# Designing a nanobody against a Glycomyces YbaB/EbfC protein

The target is a YbaB/EbfC family nucleoid-associated protein from Glycomyces, possibly a single domain of it. Its binding site spans strands, adjoining loops and helices, and mixes charged with hydrophobic side chains. All structures and binding effects here are model predictions, so experiments could show otherwise.

Target: MDFRGTDPEAAIERVAAWRARVDKMAADTRAMSERLEELRCTLGDPNRVVELTVDSGGMLLDLRFSERIRRIPPEEASRIVMETLGEARRRVSEETARVIGETMGEDSRAGQAIADRIRDRLVPAGPEGRR

Starting nanobody: QVQLQQSGGGLVQAGGSLRLSCAASGRTLGIYGMGWFRQAPGKEREFVGGINWFDGSTTYADSVRGRFTISRDDAKATVYLQMNSLKPEDTAVYYCATKLPFFGPPRPEDFDIWGQGTQVTVSS

Modelled complex:
């Protein structure tokens, strides 16, 4: 009885190995998602005029002004806020990439694709990306 | 770029006080938070306390809460650690460091630029 195109025991082992890889990917993805959902970046400008907080998606969660805002022309205040927001989003992009690498693995192609998409959303390419 | 220069350590009897200083040159501490860490011989570096440069709010490790106070002098670009009621277990090299802007438990890797370290020795 030698039908050996397939070994049932080896097939069972290959399925178990595949299931282990799927389970690990799911666990790594959950760990990544939990860390990203909790990520907050709080950053101020050099002259302590504004302080702001963004989440992993770059959403502005908080904005605080110091009394120094009262001596700033409105156009300059707007510029300071937008520059600080841009810097915070850039730092979130970098931290997000680090979190993905730590949770999904530095060699994960899925992780790299996720990090690239987040970076593209947070830090638009070129000078026209400043809006 | 920021450089941090520490001063103020030394030898003191238990129950005594010391004030450590951390003076910044270059960009102001206003962009970053500031923290103090300490490292006793044979132990890992541990967080002591931190200050938010924007509004001056402070946080402290449980082991030093109520005994240590962090303050700042904006004109001198200097942060202070006032250490009161010192105990022999406070003996360590103390470091100041600038904080990266992310929330989380304060770990050494969440800090960027470090001072050179200042020895504090508390005798029984």
């Amino acid at each position: 009885m030698d039908f050996r195109g397939t070994d049932p025991e080896a097939a069972i082992e290959r399925v178990a190995a595949w299931r282990a890889r799927v389970d690990k990917m799911a666990a790594d993805t959950r760990a990544m998602s939990e860390r990203l959902e909790e990520l907050r970046c709080t950053l101020g400008d050099p002259n302590r005029v504004v302080e702001l907080t963004v989440d992993s998606g770059g959403m502005l969660l908080d904005l605080r002004f110091s009394e120094r805002i009262r001596r700033i022309p409105p156009e300059e205040a707007s510029r300071i806020v937008m520059e600080t927001l841009g810097e915070a989003r850039r730092r979130v992009s970098e931290e997000t990439a680090r979190v993905i690498g730590e949770t999904m693995g530095e060699d994960s192609r899925a992780g790299q694709a996720i990090a690239d998409r987040i970076r593209d959303r947070l830090v638009p390419a070129g000078p026209e990306g400043r809006r | 770029q920021v450089q941090l220069q520490q001063s103020g350590g030394g030898l003191v009897q238990a129950g005594g006080s010391l004030r450590l200083s951390c003076a910044a040159s270059g960009r102001t501490l206003g962009i970053y938070g500031m923290g103090w860490f300490r490292q006793a011989p044979g132990k890992e570096r541990e967080f002591v306390g931190g200050i938010n440069w924007f509004d001056g709010s402070t946080t402290y490790a449980d082991s030093v809460r109520g005994r240590f106070t962090i303050s700042r002098d904006d004109a001198k670009a200097t942060v202070y650690l006032q250490m009161n009621s010192l105990k022999p277990e406070d003996t360590a090299v103390y470091y100041c460091a600038t904080k990266l802007p992310f929330f989380g438990p304060p770990r050494p890797e969440d800090f960027d630029i470090w001072g050179q370290g200042t020895q504090v020795t508390v005798s029984s």

Numbering is sequential along each chain, with no antibody scheme. Substitutions are always in the binder. Each variant is compared with the template, the best design so far, which is initially the starting nanobody.

## L100->K

Should L100->K be considered a gain-of-binding variant?

Prediction: Yes, it gains binding. Neither leucine nor lysine at this CDR3 position touches the target steadily, so contacts do not explain the gain. K100 enters the template.

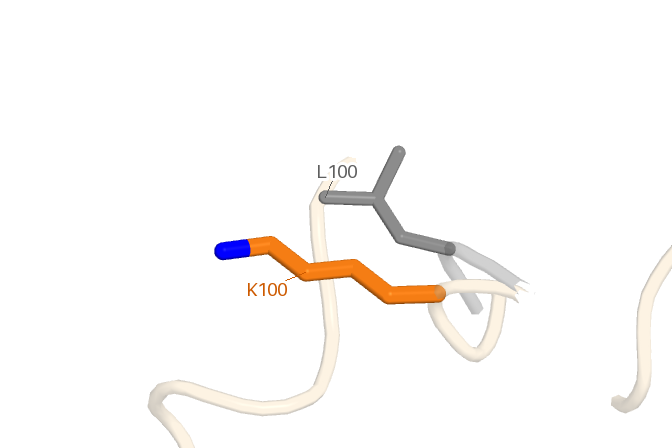
L100->K, with no target residue near enough to draw; close-ups show old side chains gray, new ones orange and target residues blue. Here and below, any dashes link polar atoms that lie close in one sampled model; the text follows the consensus of the predictions, so the two can differ.

## F102->M

Is F102->M expected to keep, gain or lose binding?

Prediction: It likely loses a great deal. In CDR3, F102 nestles among target L39, C41, R91, V92 and E95. With methionine, no reliable complex emerges, suggesting that a flexible chain cannot replace the flat ring.

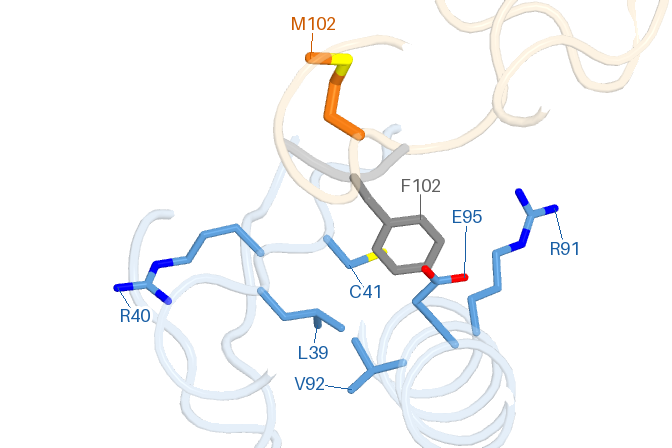
F102->M beside target L39, C41, R91, V92 and E95.

## F54->E

Does binding get worse or better with F54->E?

Prediction: Much worse, most likely. F54, in CDR2, lies against target R48, V50, E51, R64, F65 and S66. The variant has no dependable placement. Despite the nearby arginines, a carboxylate seems a poor substitute for a broad nonpolar surface.

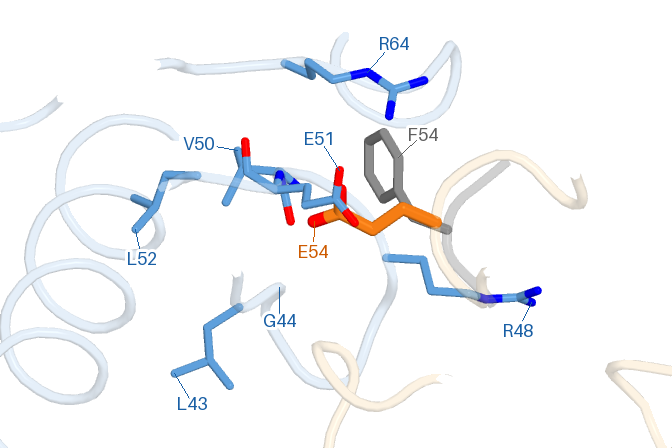
F54->E laid onto the earlier pose, near target R48, V50, E51 and R64.

## P101->H

Would you expect P101->H to loosen the binder's hold?

Prediction: Yes, greatly. P101 in CDR3 touches target C41 and L43 and makes a backbone-to-backbone hydrogen bond with target T42. Histidine leaves the docking uncertain, perhaps because it is too bulky where the backbones meet.

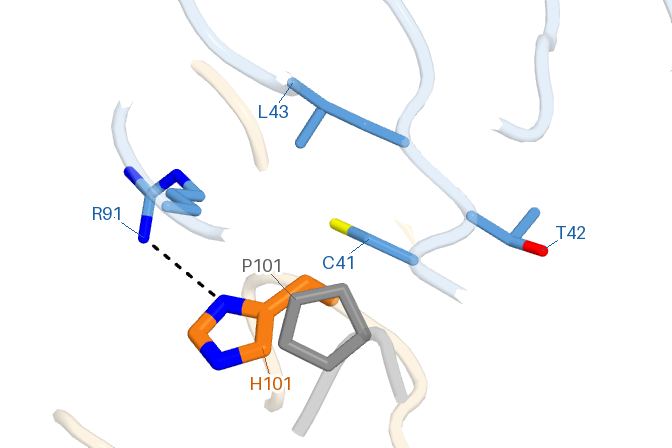
P101->H beside target C41, T42, L43 and R91.

## F54->K

If built, would F54->K beat the template at binding?

Prediction: Probably not; it would fall far short. No trustworthy pose replaces the ring's fit around target V50. Since both charges fare badly, losing the ring probably matters more than the sign of the charge.

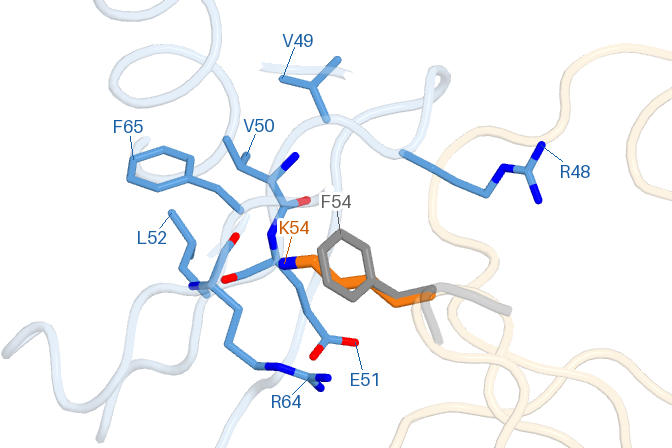
F54->K laid onto the earlier pose, near target R48, V50, E51 and R64.

## G30->Y/F102->P/F103->Y

Does G30->Y/F102->P/F103->Y count as a gain-of-binding variant?

Prediction: No, it loses binding heavily. In the template, G30 in CDR1 has no steady contact, while F103 in CDR3 leans on target R40 and bonds to its backbone. The variant cannot be placed reliably. Removing the F102 ring is a plausible cause, but the effects are inseparable.

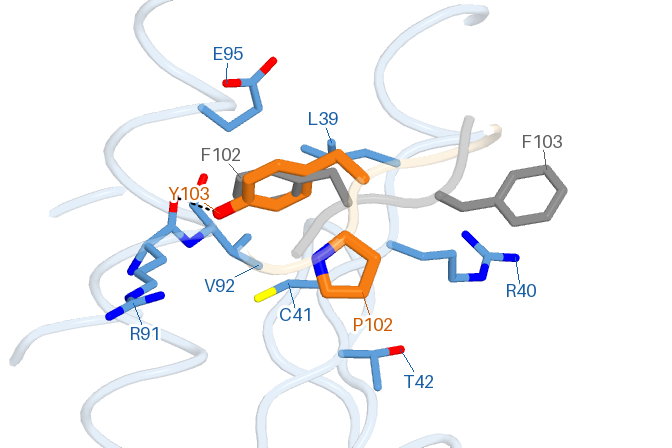
F102->P/F103->Y near target L39, R40, C41 and R91.

## K100->L/F102->L

Should K100->L/F102->L keep, gain or lose binding?

Prediction: It likely loses much of it. The variant undoes the helpful lysine, which has no steady contact, and removes the ring beside target L39 and V92. No convincing complex forms, and either substitution could contribute.

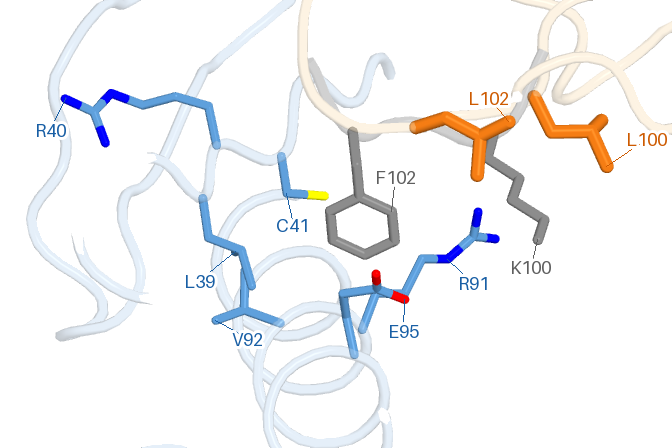
K100->L/F102->L near target L39, C41, R91 and V92.

## L29->S/N52->R

Is binding better or worse with L29->S/N52->R?

Prediction: Better, most likely. In CDR1, L29 has no steady partner, whereas serine hydrogen-bonds to target E87. In CDR2, arginine turns N52's hydrogen bond with target E51 into a salt bridge, though it approaches the like-charged target R64. Binder I31 also gains a backbone bond with target G44.

Both new side chains suit acidic partners, but neither can claim the gain alone. Both join the template.

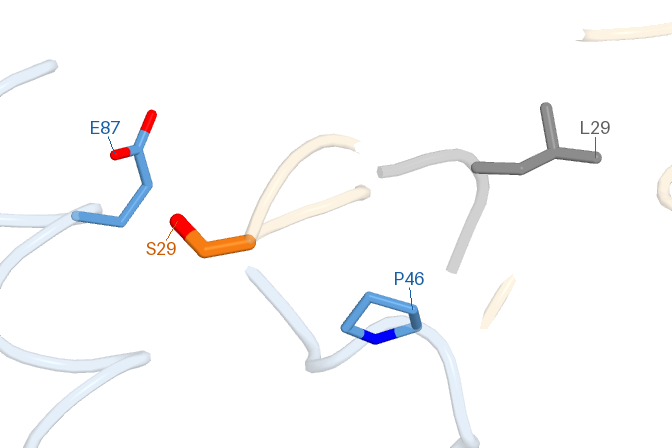
L29->S near target P46 and E87, with the old binder laid onto the new pose.

## S29->G/G30->A

Would S29->G/G30->A weaken the hold on the target?

Prediction: Yes, it loosens. Glycine lacks the hydroxyl that bonds to target E87 and only grazes target P46. A30 touches target L43 and E87 but loses G30's backbone bond to target R91. The new packing apparently fails to repay the lost hydrogen bonds.

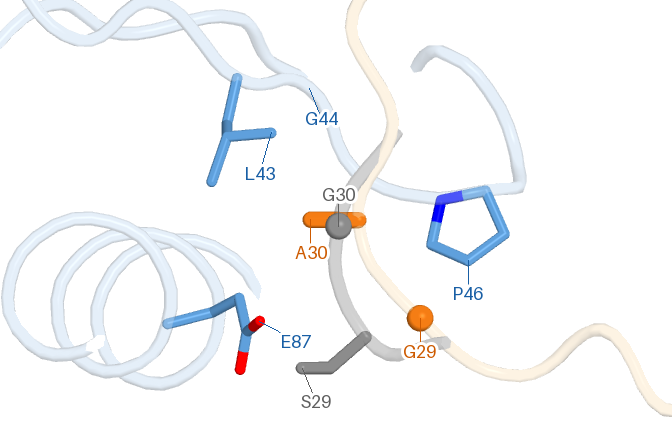
S29->G/G30->A beside target L43, G44, P46 and E87.

## F102->L

Would F102->L outdo the template at binding?

Prediction: Probably not; it would trail badly. Even with K100 retained, leucine yields no reliable pose. The patch around target L39, C41 and V92 seems to need the ring's shape as well as hydrophobicity.

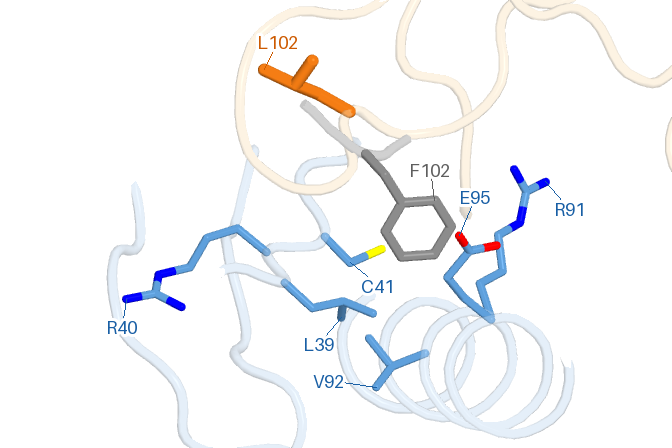
F102->L beside target L39, C41, R91, V92 and E95.

## R27->E

Is R27->E a gain-of-binding variant?

Prediction: No, binding is about neutral. Neither residue at this CDR1 position engages the target steadily, which may explain the tolerance of charge reversal. Binder D74 gains a backbone hydrogen bond to target R48, without evident benefit. The template keeps R27.

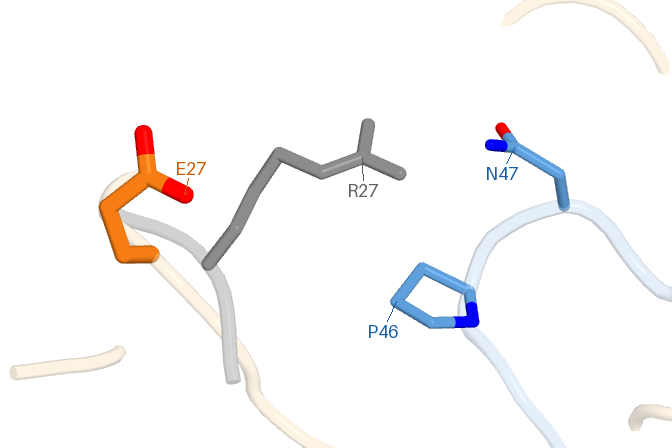
R27->E near target P46 and N47.

## F103->V

Will F103->V keep, gain or lose binding?

Prediction: It likely gains binding. In this template F103 only brushes target R40 and T42, and valine just grazes R40. The ring appears dispensable, though contacts do not explain the improvement. V103 is carried forward.

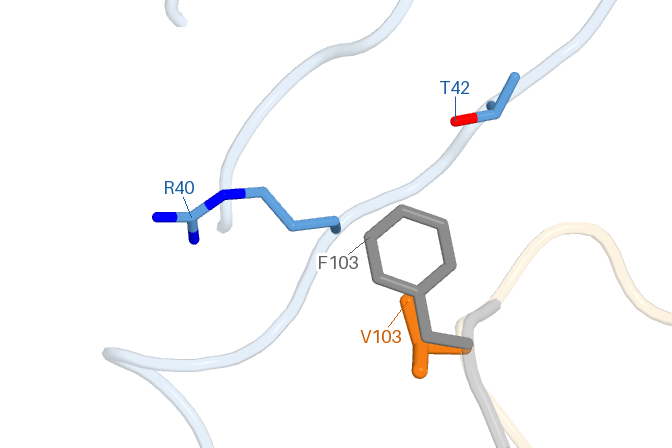
F103->V beside target R40 and T42.

## S29->H/F54->I

Does S29->H/F54->I make binding worse or better?

Prediction: Far worse, most likely. The pose shifts. H29 gives up serine's bond to target E87 for a backbone bond to target R48, and I54 misses target R64 and F65.

Binder G30 and I31 lose their bonds to target R91 and G44. New contacts, including a salt bridge from binder R52 to target D62, apparently cannot compensate. Either substitution could be responsible.

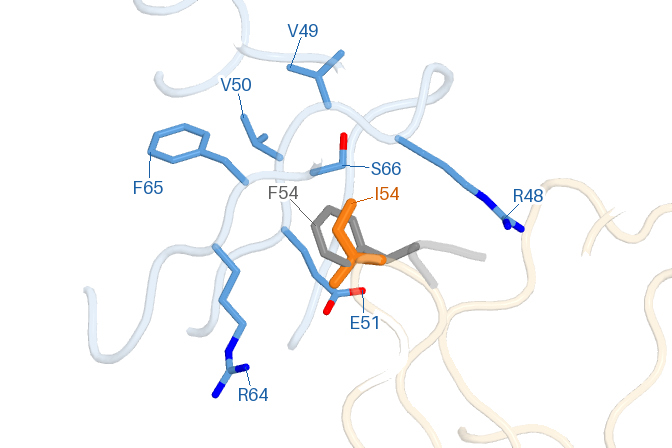
F54->I among target R48, V50, E51, R64, F65 and S66.

## R52->S

Do you expect R52->S to loosen the binder's grip?

Prediction: Yes, considerably. Short, neutral serine hardly reaches target E51, and the salt bridge disappears. Binder D55 pairs with target R64, but CDR1 loses its bonds to target E87, R91 and G44. The arginine may therefore help position the neighboring loop.

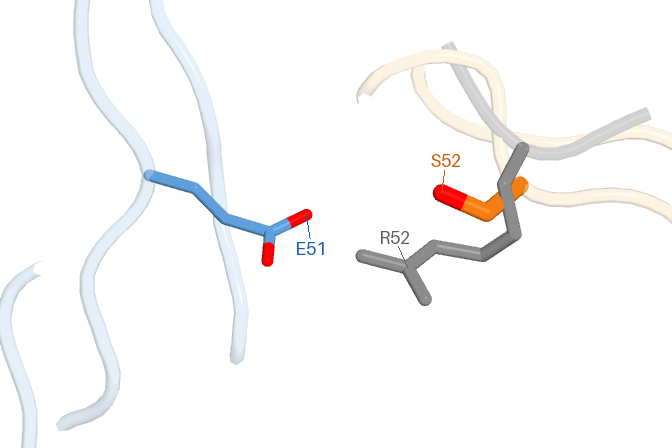
R52->S beside target E51.

## G30->S

If made, would G30->S bind better than the template?

Prediction: Probably not; it would lag far behind. Serine touches target L43 and bonds to the backbone of target G44, but glycine's bond to target R91 goes. So do the links from binder S29, W53 and D74 to target E87, P46 and R68, respectively. Even a small side chain seems to unsettle this loop.

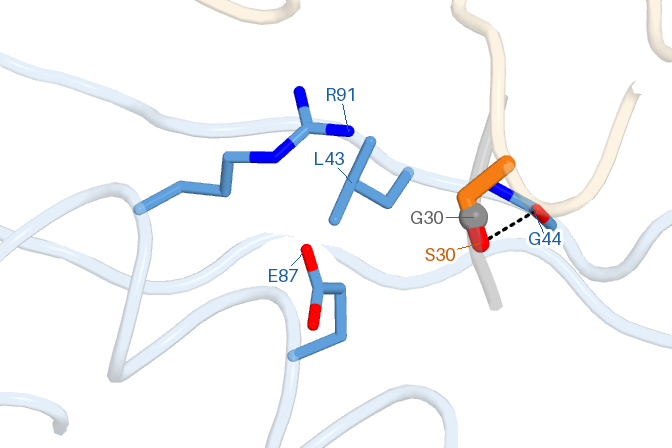
G30->S among target L43, G44, E87 and R91.

## F54->Y

Should F54->Y be classed as a gain-of-binding variant?

Prediction: No, it loses binding sharply. Tyrosine hydrogen-bonds to the backbone of target S66 but loses contact with target R64 and F65. Binder S29, I31 and W53 also lose hydrogen bonds. Accommodating the hydroxyl may displace the binder, implying a close fit for phenylalanine.

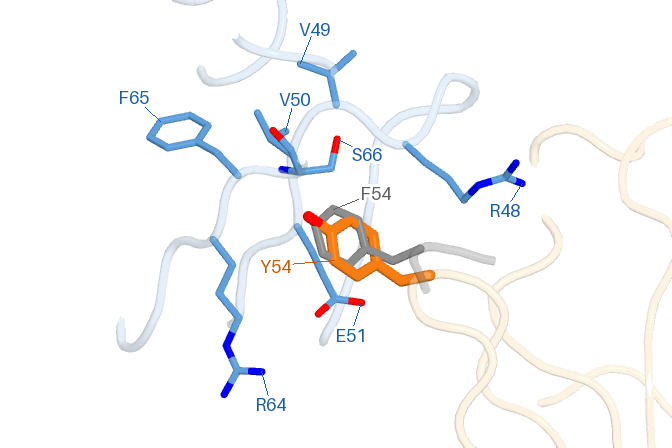
F54->Y among target R48, V50, E51, R64, F65 and S66.

## F54->P/F102->D

Is F54->P/F102->D likely to keep, gain or lose binding?

Prediction: A large loss is likely. The rings against target V50 and L39 give way to a backbone-constraining proline and a charged aspartate. No credible pose remains, consistent with other replacements at both positions.

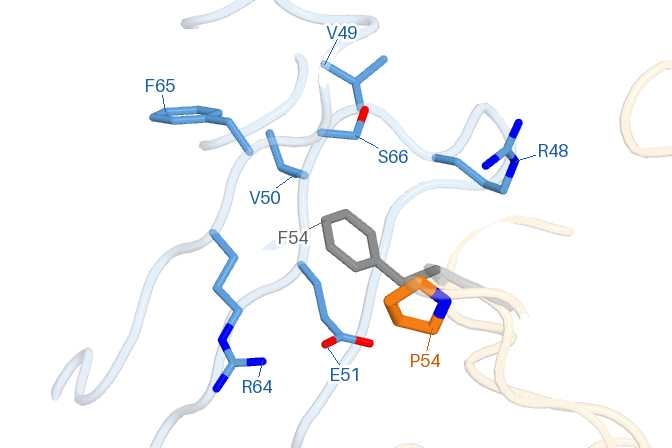
F54->P laid onto the earlier pose, near target R48, V50, E51 and R64.

## T28->Q/P101->G/E109->Q

Does binding improve or decline with T28->Q/P101->G/E109->Q?

Prediction: It most likely improves. Q28 in CDR1 rests on target P46, as threonine does. G101 sheds proline's contacts with target C41, L43 and R91 but keeps the backbone bond to target T42. Position 109 in CDR3 stays clear of the target.

Binder K100 gains a backbone bond to target R91, and V103 settles against target R40. Glycine may let CDR3 seat better, but no substitution is isolated. All are carried forward.

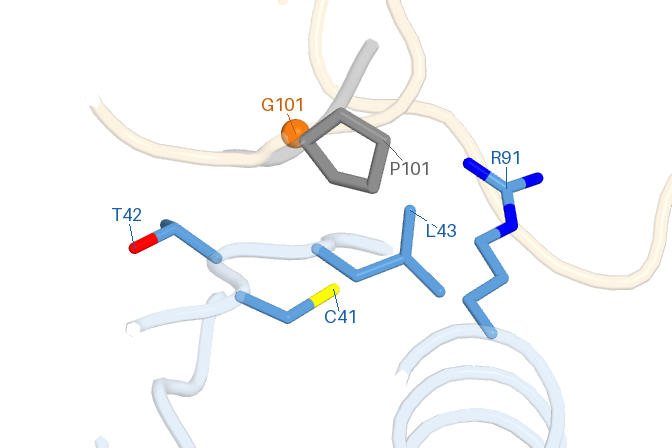
P101->G beside target C41, T42, L43 and R91.

## The best design

The best design carries T28->Q/L29->S/N52->R/L100->K/P101->G/F103->V/E109->Q. It is predicted to bind far better than the starting nanobody, with a confidently modelled interface.

Sequence: QVQLQQSGGGLVQAGGSLRLSCAASGRQSGIYGMGWFRQAPGKEREFVGGIRWFDGSTTYADSVRGRFTISRDDAKATVYLQMNSLKPEDTAVYYCATKKGFVGPPRPQDFDIWGQGTQVTVSS

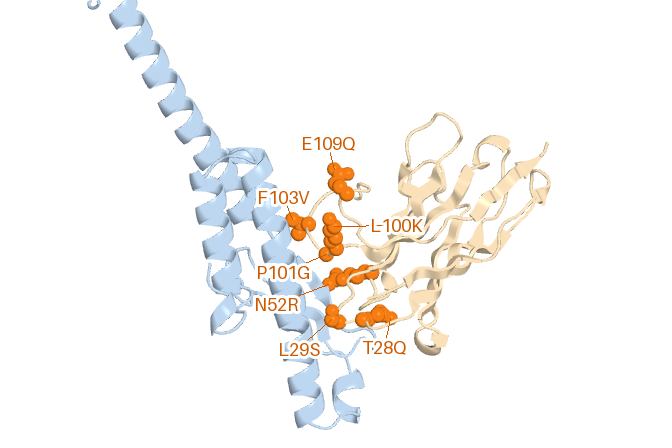
The final complex, with the target pale blue, the binder pale orange and side chains differing from the start as orange spheres.

## What this target wants

The predictions favor phenylalanine at binder positions 54 and 102, the first against target R48, V50, E51 and R64, the second among target L39, C41, R91, V92 and E95. They also favor a long, positive R52 opposite target E51, and a small hydrogen-bonding S29 facing target E87, although serine's contribution is never isolated.

Backbone bonds from binder G30, I31, G101 and V103 reach target R91, G44, T42 and R40, respectively. Here the predictions prefer glycine at 30, a compact residue at 101 and valine over phenylalanine at 103. Lysine beats leucine at 100 for unclear reasons.

They argue against replacing either anchoring phenylalanine, even conservatively, shortening R52 to serine, or adding bulk at 30 or 101. A new hydrogen bond is a poor predicted trade when it costs established contacts elsewhere.